The nanobody covered a largely helical surface of a DUF4258 domain-containing protein from Eubacteriales, where acidic side chains lay beside hydrophobic ones. Structures were modelled, and computation rather than experiment decided whether each swap helped binding, harmed it or made no difference.

Target: MDPKIVIRRAAENEEYYFDLPHALEEADKDAITVYDVEEVMIKGKINQKNPSKNRYRLRYKDIQIVVELVNCEVNIITVMREDRRDNYGKNL

Starting nanobody: QVQLVETGGGLVQAGGSLRLSCVASGGTGDIYRMGWFRQAPGKERDFVAGIGIRDGTTYYQDSVKGRFTISRDNAKNTVYLQMNSLKPEDTAVYYCKARRPIGPGMVLTEDVWGRGTLVTVSS

Predicted structure:
């Protein structure tokens, strides 16, 4: 199953979870709302993968999210705003 | 408090049509998404269709695309599900759901569910 399709469908179907408290703390730090997260899930592209942890980094505009696919669940692990010139991948 | 009331369920023959309505009342101004889910006997509740309140974007489960249409009347705080070409496998209790952000920073969400309306499709 294409992980991008799985992640998009999770947002469309409203069936995903935040990894608390970490994802909430990071969202608050960068003023990221649920609207931003869902927009990245639907419109964003995967720009980094860690298959051994089933983790994927998606990006849309200046926002990145890290998602983990475990047990048919889509979990939002962390979120952040970035400078668009940032060329370094973060460890998934 | 947000309340959702579904109407329009009933018994219909296969190939027929029904239109469900979901009226939202209470403090509805921060609802950003509304949609329909259904639960057939012995099964989990499944997504059917959803609509974004601000941009009107619609989403559909693959099994209903082309047969079901979700729409919204903003003036009436009402969401509709037009169901055409109904099949016996569409038989379920249909629930309206509204999603709103909660808490500071608007990252967490709260889901409000209606009581459901029964749709029975006979062959």
């Amino acid at each position: 199953m294409d992980p991008k399709i799985v992640i998009r469908r999770a947002a469309e179907n409203e069936e995903y979870y935040f990894d608390l408290p970490h994802a909430l703390e990071e969202a608050d730090k960068d003023a990221i709302t649920v609207y931003d997260v869902e927009e990245v899930m639907i419109k964003g592209k995967i720009n980094q993968k860690n298959p051994s942890k089933n983790r994927y980094r998606l990006r849309y505009k200046d926002i990145q999210i890290v998602v983990e696919l475990v047990n048919c669940e889509v979990n939002i692990i962390t979120v952040m705003r970035e400078d668009r010139r940032d060329n370094y991948g973060k460890n998934l | 408090q947000v309340q959702l009331v579904e109407t329009g369920g009933g018994l219909v023959q296969a190939g027929g049509s029904l239109r469900l309505s979901c009226v939202a009342s209470g403090g509805t101004g921060d609802i950003y998404r509304m949609g329909w889910f259904r639960q057939a006997p012995g099964k989990e509740r499944d997504f059917v269709a959803g609509i974004g309140i601000r941009d009107g974007t619609t989403y559909y489960q693959d099994s209903v695309k082309g047969r079901f249409t979700i729409s919204r009347d903003n003036a009436k705080n009402t969401v509709y599900l037009q169901m055409n070409s109904l099949k016996p496998e569409d038989t379920a209790v249909y629930y309206c759901k509204a999603r709103r952000p909660i808490g500071p920073g608007m990252v967490l969400t709260e889901d409000v569910w209606g009581r459901g309306t029964l749709v029975t499709v006979s062959s």

Numbering runs sequentially along each chain, without an antibody scheme. Every swap was in the binder, and the starting design served as the first lead.

## Trial 1: Positions 33 and 105

Swapping arginine 33 to threonine and glycine 105 to threonine was predicted to be highly detrimental to binding. In CDR1, Arg33 had formed a salt bridge with the target's Glu14 and a hydrogen bond to its Glu12 backbone. Short, neutral threonine probably could not replace these, although the variant had no reliable pose to inspect.

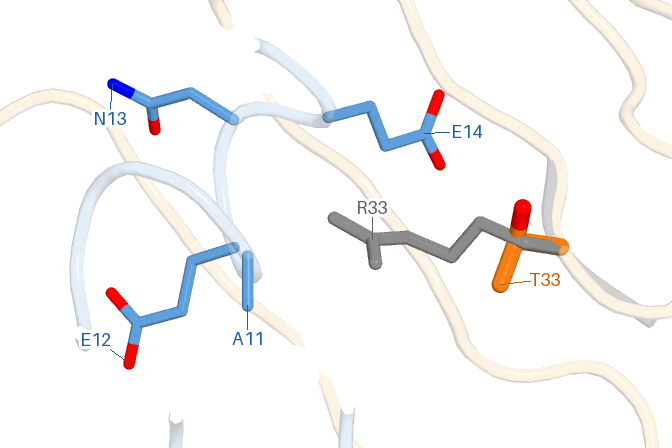
Arginine 33 to threonine, overlaid on the earlier pose near target Glu12 and Glu14, with the old side chain gray, the new orange and target residues blue. Each close-up shows one of several predicted models, with close polar atoms joined by dashes; the description keeps to bonds found in a majority of the models.

## Trial 2: Positions 54 and 107

With arginine 54 to alanine and valine 107 to leucine, modelled binding was worse. In CDR2, Arg54 had only grazed the target's Tyr35, while Val107 in CDR3 had rested against target Phe18, Leu24, Ala27 and Thr33. An uncertain pose left the cause unresolved.

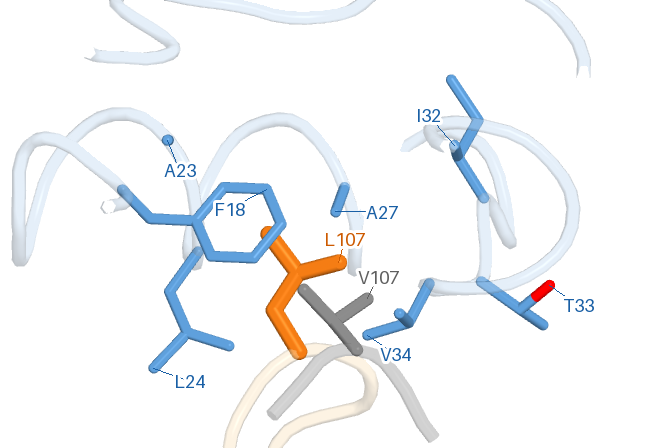
Valine 107 to leucine, beside target Phe18, Leu24 and Ala27.

## Trial 3: Positions 32 and 33

The variant combining tyrosine 32 to phenylalanine with arginine 33 to threonine was expected to bind far more weakly than the current lead. No dependable pose emerged. Phenylalanine lacks the hydroxyl available for Tyr32's hydrogen bond to target Glu38, and Arg33's charge was gone too.

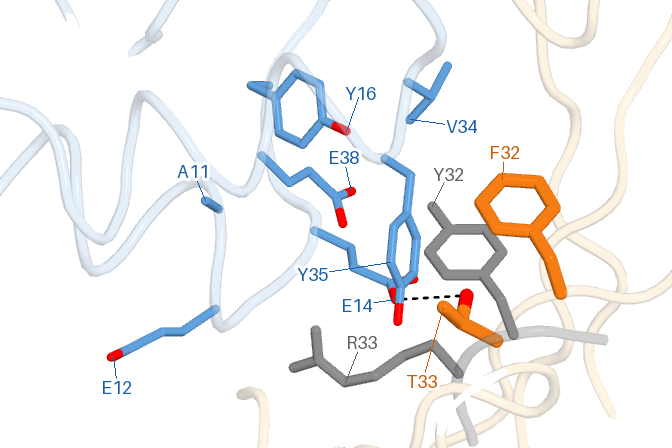
Tyrosine 32 to phenylalanine and arginine 33 to threonine, near target Glu14, Tyr35 and Glu38.

## Trial 4: Positions 52 and 101

Together, glycine 52 to leucine and proline 101 to leucine were expected to strengthen the complex, and this variant became the current lead. Leu52 brushed the target's Tyr35 and Glu38, where glycine had made no lasting contact. Position 101 moved from target Tyr35 to Val34, and binder Leu108 reached target Leu20. Added hydrophobic contact may have outweighed the lost salt bridge between binder Arg99 and target Glu38.

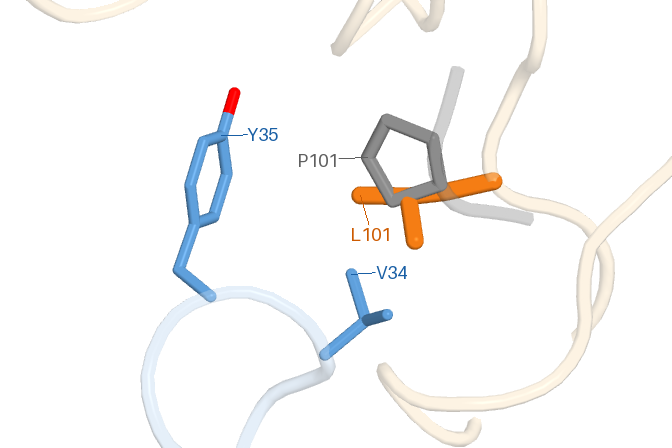
Proline 101 to leucine, beside target Val34 and Tyr35.

## Trial 5: Positions 54 and 107 again

When arginine 54 to alanine and valine 107 to leucine were applied to this lead, computed affinity declined. Leu107 added contacts with the target's Ala23 and Val34, but Ala54 scarcely reached target Tyr35, against which arginine had now been packed. That loss may have cost more than leucine supplied.

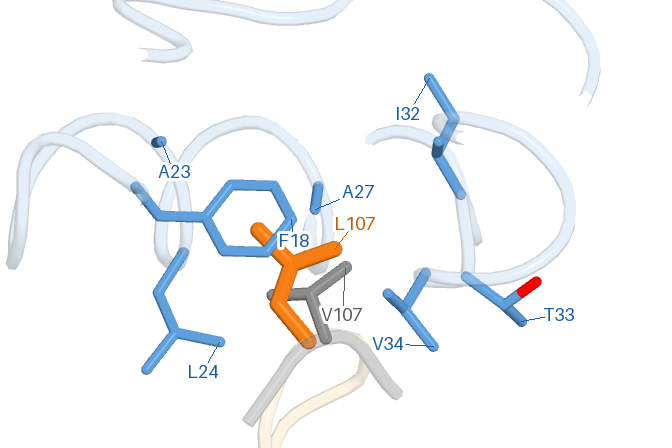
Valine 107 to leucine, among target Phe18, Ala23, Leu24 and Val34.

## Trial 6: Positions 32 and 97

For predicted binding, tyrosine 32 to methionine with lysine 97 to asparagine was very damaging. The variant could not be placed confidently. Likely costs were Tyr32's hydrogen bond to target Glu38 and Lys97's salt bridge with target Glu14.

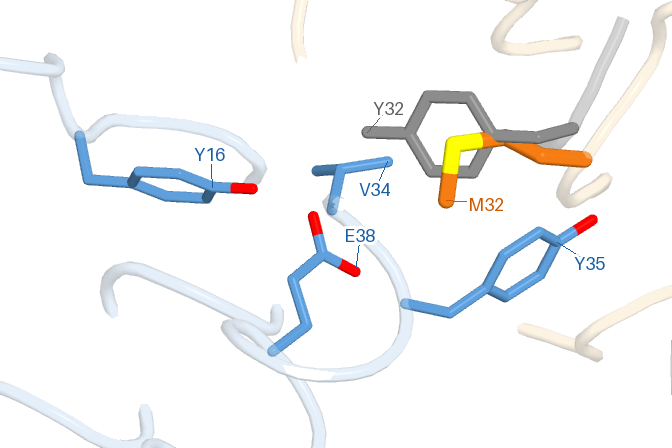
Tyrosine 32 to methionine, near target Val34, Tyr35 and Glu38.

## Trial 7: Positions 101 and 105

Under leucine 101 to proline and glycine 105 to serine, modelled binding was poorer. The restored proline lost leucine's contact with target Val34, while serine, like glycine, only skimmed target Leu24 and Asp28. This suggested, without proving, that Leu101 had been useful.

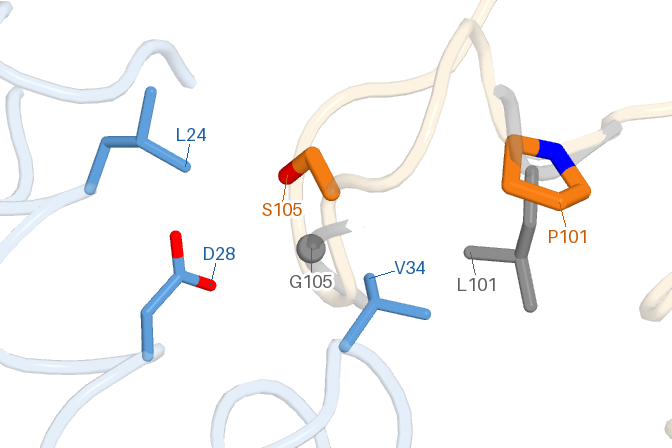
Leucine 101 to proline and glycine 105 to serine, near target Leu24, Asp28 and Val34.

## Trial 8: Positions 100 and 105

With arginine 100 to leucine and glycine 105 to tyrosine, expected binding was about level with the current lead, which was retained. Neither residue at 100 engaged the target steadily. Tyr105 settled against target Leu24, a gain perhaps offset by the loss of binder Tyr32's backbone hydrogen bond with target Tyr35.

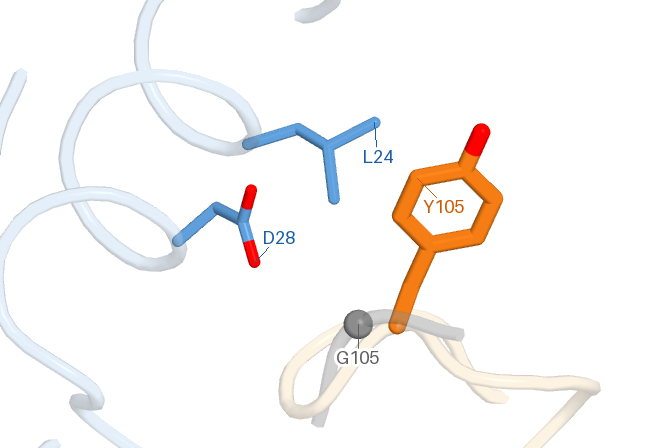
Glycine 105 to tyrosine, beside target Leu24 and Asp28.

## Trial 9: Positions 54, 106 and 107

Arginine 54 to alanine, methionine 106 to proline and valine 107 to leucine were jointly predicted to weaken the complex. Position 106 kept its backbone hydrogen bond with target Val34 but shifted from target Thr33 to Leu24 and Ala27. Although Leu107 reached more residues, Ala54 left target Tyr35, and binder Leu101 and Leu108 lost hydrophobic contacts, plausibly a net cost.

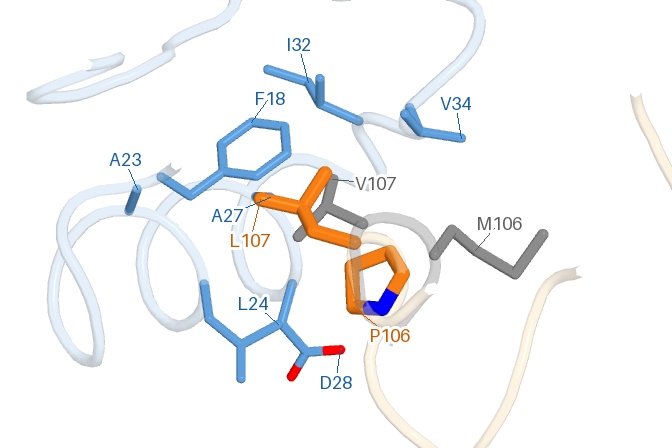
Methionine 106 to proline and valine 107 to leucine, near target Phe18, Leu24, Ala27 and Val34.

## Trial 10: Positions 33, 59 and 97

Computed affinity fell with arginine 33 to histidine, tyrosine 59 to threonine and lysine 97 to histidine. Histidine is shorter than either original residue and usually uncharged, which probably explained why their salt bridges to target Glu14 both vanished. Thr59 still touched target Glu12 but no longer reached Ile42.

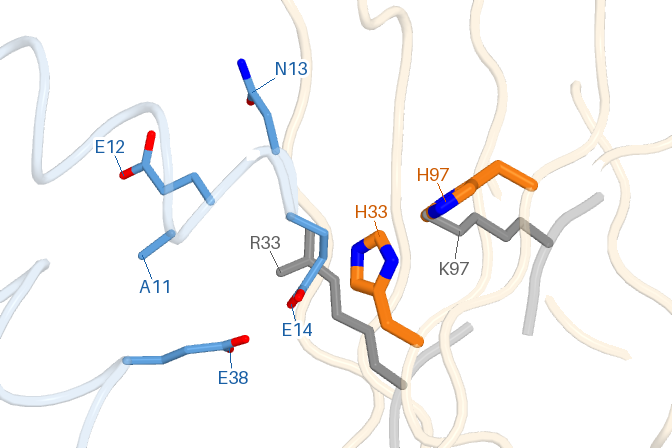
Arginine 33 to histidine and lysine 97 to histidine, near target Glu12 and Glu14.

## Trial 11: Positions 59 and 107

Tyrosine 59 to leucine with valine 107 to leucine was predicted to benefit binding, and the variant became the current lead. Leu59 preserved contact with the target's Glu12 and Ile42. Leu107 exchanged target Thr33 for the more hydrophobic Val34, and binder Arg33 gained a salt bridge with target Glu38. Leu107 had previously appeared only alongside Ala54, so suspicion for those setbacks shifted toward the alanine.

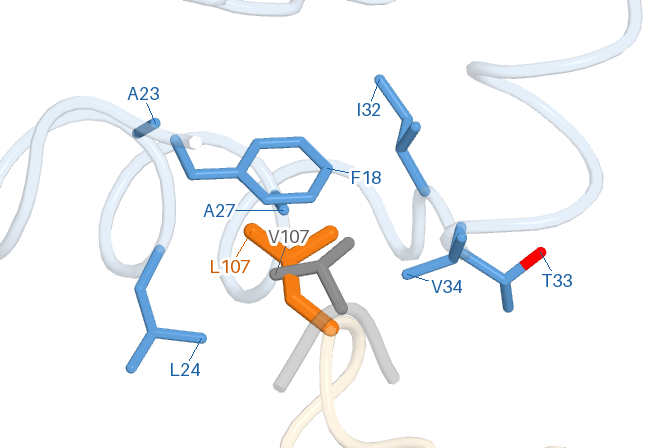
Valine 107 to leucine, against target Phe18, Leu24, Ala27 and Val34.

## Trial 12: Positions 54 and 106

Under arginine 54 to alanine and methionine 106 to proline, predicted binding was worse. In this lead, Arg54 lay against target Tyr35 and formed salt bridges with target Asp36 and Glu39; alanine retained only a faint touch on Tyr35. Proline, which has no backbone NH, lost Met106's backbone hydrogen bond to target Asp28, along with contacts to target Ala31 and Ile32. Either swap could have been responsible.

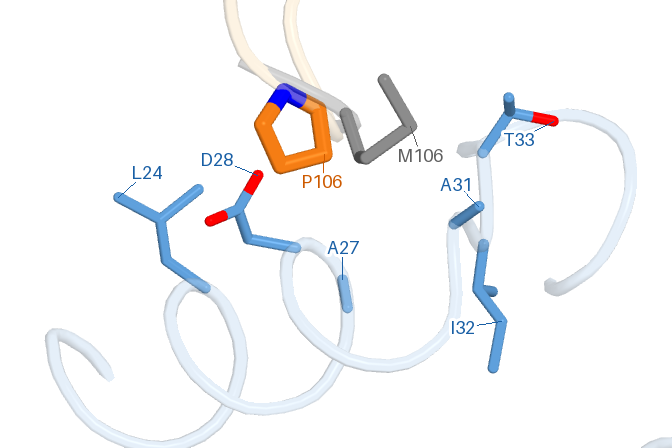
Methionine 106 to proline, near target Ala27, Asp28, Ala31 and Ile32.

## Trial 13: Positions 53 and 55

The variant carrying isoleucine 53 to leucine and aspartate 55 to lysine was expected to bind much more weakly. Position 53 remained marginal. Reversing the charge at 55 removed a salt bridge with target Lys43 and put lysine near target Lys61, apparently outweighing any relief from repulsion by target Glu39.

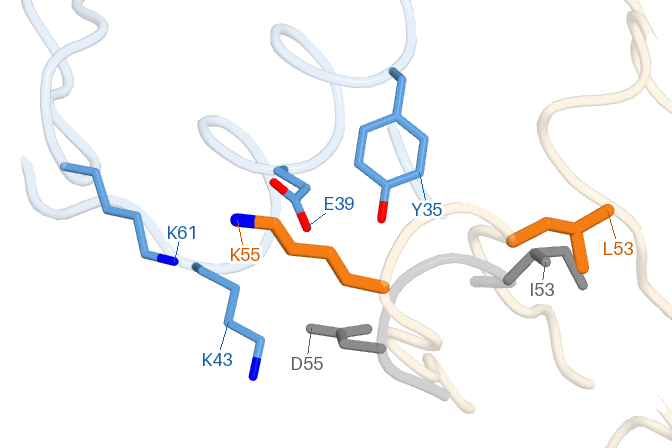
Isoleucine 53 to leucine and aspartate 55 to lysine, near target Tyr35, Glu39, Lys43 and Lys61.

## Trial 14: Positions 52, 59 and 109

Leucine 52 to isoleucine, leucine 59 to glycine and threonine 109 to aspartate were expected to weaken the complex greatly. No trustworthy pose was found. Glycine removed the side chain covering target Glu12 and Ile42, and aspartate introduced charge where Thr109 had met the target's nonpolar Val34; both were plausible penalties.

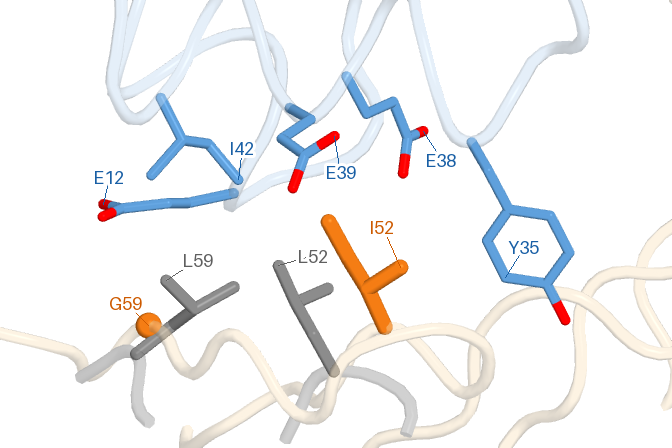
Leucine 52 to isoleucine and leucine 59 to glycine, near target Glu12, Tyr35 and Ile42.

## Trial 15: Positions 52, 102 and 105

Computed affinity improved with leucine 52 to phenylalanine, isoleucine 102 to valine and glycine 105 to glutamine, making this variant the current lead. Phe52 kept leucine's contact with target Tyr35 and extended to Ile42. Gln105 reached target Leu24, while position 102 stayed disengaged. The broader packing may have compensated for binder Arg54 losing its salt bridge with target Asp36.

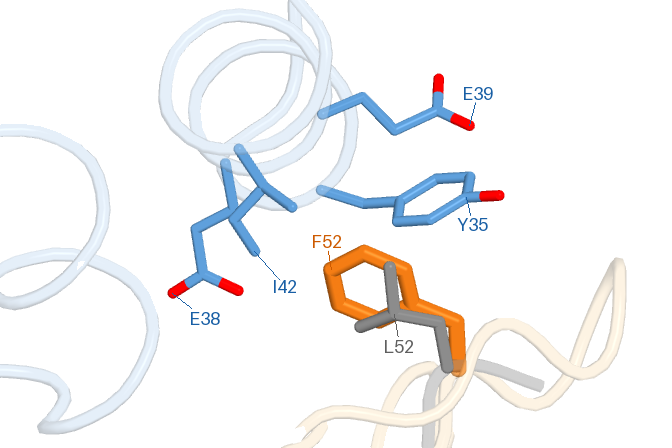
Leucine 52 to phenylalanine, beside target Tyr35 and Ile42.

## Trial 16: Positions 55 and 101

Aspartate 55 to serine with leucine 101 to arginine was strongly detrimental to predicted binding. Serine made a hydrogen bond to target Tyr35 but gave up the salt bridge with target Lys43, from which binder Thr57 also separated. Arg101 abandoned leucine's contact with target Thr33. Both swaps may have contributed.

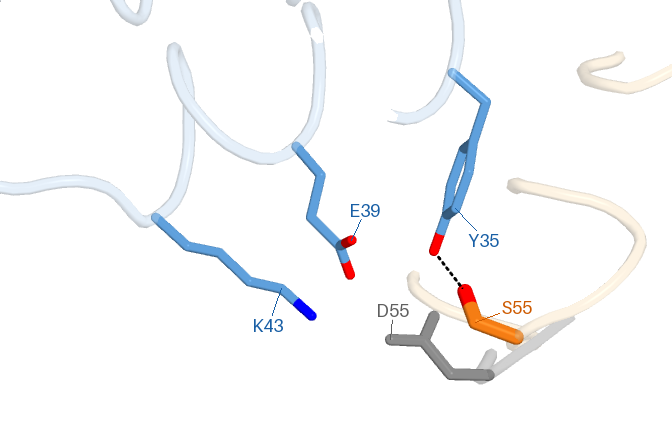
Aspartate 55 to serine, near target Tyr35, Glu39 and Lys43.

## Trial 17: Positions 33 and 111

With arginine 33 to tyrosine and aspartate 111 to tyrosine, modelled binding was far worse, and the pose was uncertain. Removing Asp111 might have eased repulsion from target Glu14, but neutral tyrosine could not reproduce Arg33's salt bridges with target Glu14 and Glu38.

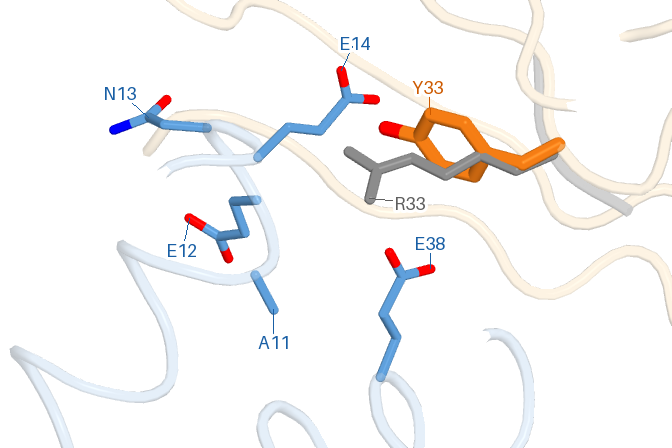
Arginine 33 to tyrosine, near target Glu12, Glu14 and Glu38.

## Trial 18: Positions 101, 107 and 111

The variant with leucine 101 to tyrosine, leucine 107 to glycine and aspartate 111 to leucine was expected to bind far less tightly. Tyr101 moved from target Thr33 to Val34, and Leu111 removed a like charge near target Glu14. Gly107, however, left the hydrophobic patch around target Phe18, Leu24 and Ala27 largely unfilled, probably the main cost.

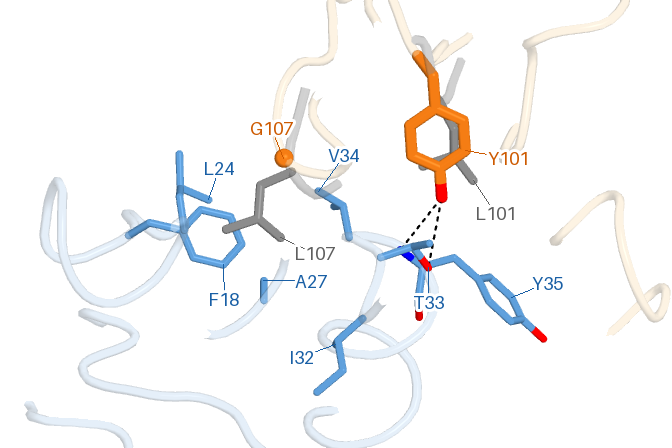
Leucine 101 to tyrosine and leucine 107 to glycine, near target Phe18, Leu24, Ala27 and Val34.

## The resulting design

The best design came from trial 15 and was predicted to bind far better than the start, with a confidently modelled interface. It carried Phe52, Leu59, Leu101, Val102, Gln105 and Leu107 as its changes.

Final nanobody: QVQLVETGGGLVQAGGSLRLSCVASGGTGDIYRMGWFRQAPGKERDFVAGIFIRDGTTLYQDSVKGRFTISRDNAKNTVYLQMNSLKPEDTAVYYCKARRLVGPQMLLTEDVWGRGTLVTVSS

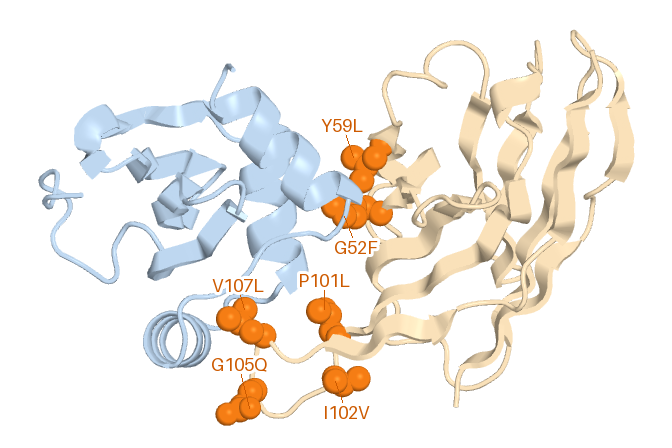
The final complex, with the target pale blue, the binder pale orange and side chains that differ from the start shown as orange spheres.

## What the target wanted

Because swaps came in groups, individual preferences remained inferences. The predictions favored long, positive side chains at binder positions 33 and 97, facing target Glu14, with Arg33 also reaching target Glu38. They favored Tyr32 as a hydrogen-bond partner for that same Glu38, Arg54 against target Tyr35, and a negative charge at 55 opposite target Lys43.

Around these polar contacts, the predictions favored hydrophobic packing: phenylalanine at 52 and leucine at 59 over target Ile42, leucine at 101 near target Thr33, methionine at 106 along target Ala27 to Thr33, and leucine at 107 in the patch formed by target Phe18, Leu24, Ala27 and Val34. Position 105 had room for larger side chains.

The changes to avoid were those seen only in variants with weaker predicted binding, notably removing the charge at 33, 55 or 97, replacing Tyr32, shortening Arg54 to alanine, and placing proline at 106 or glycine at 59 or 107.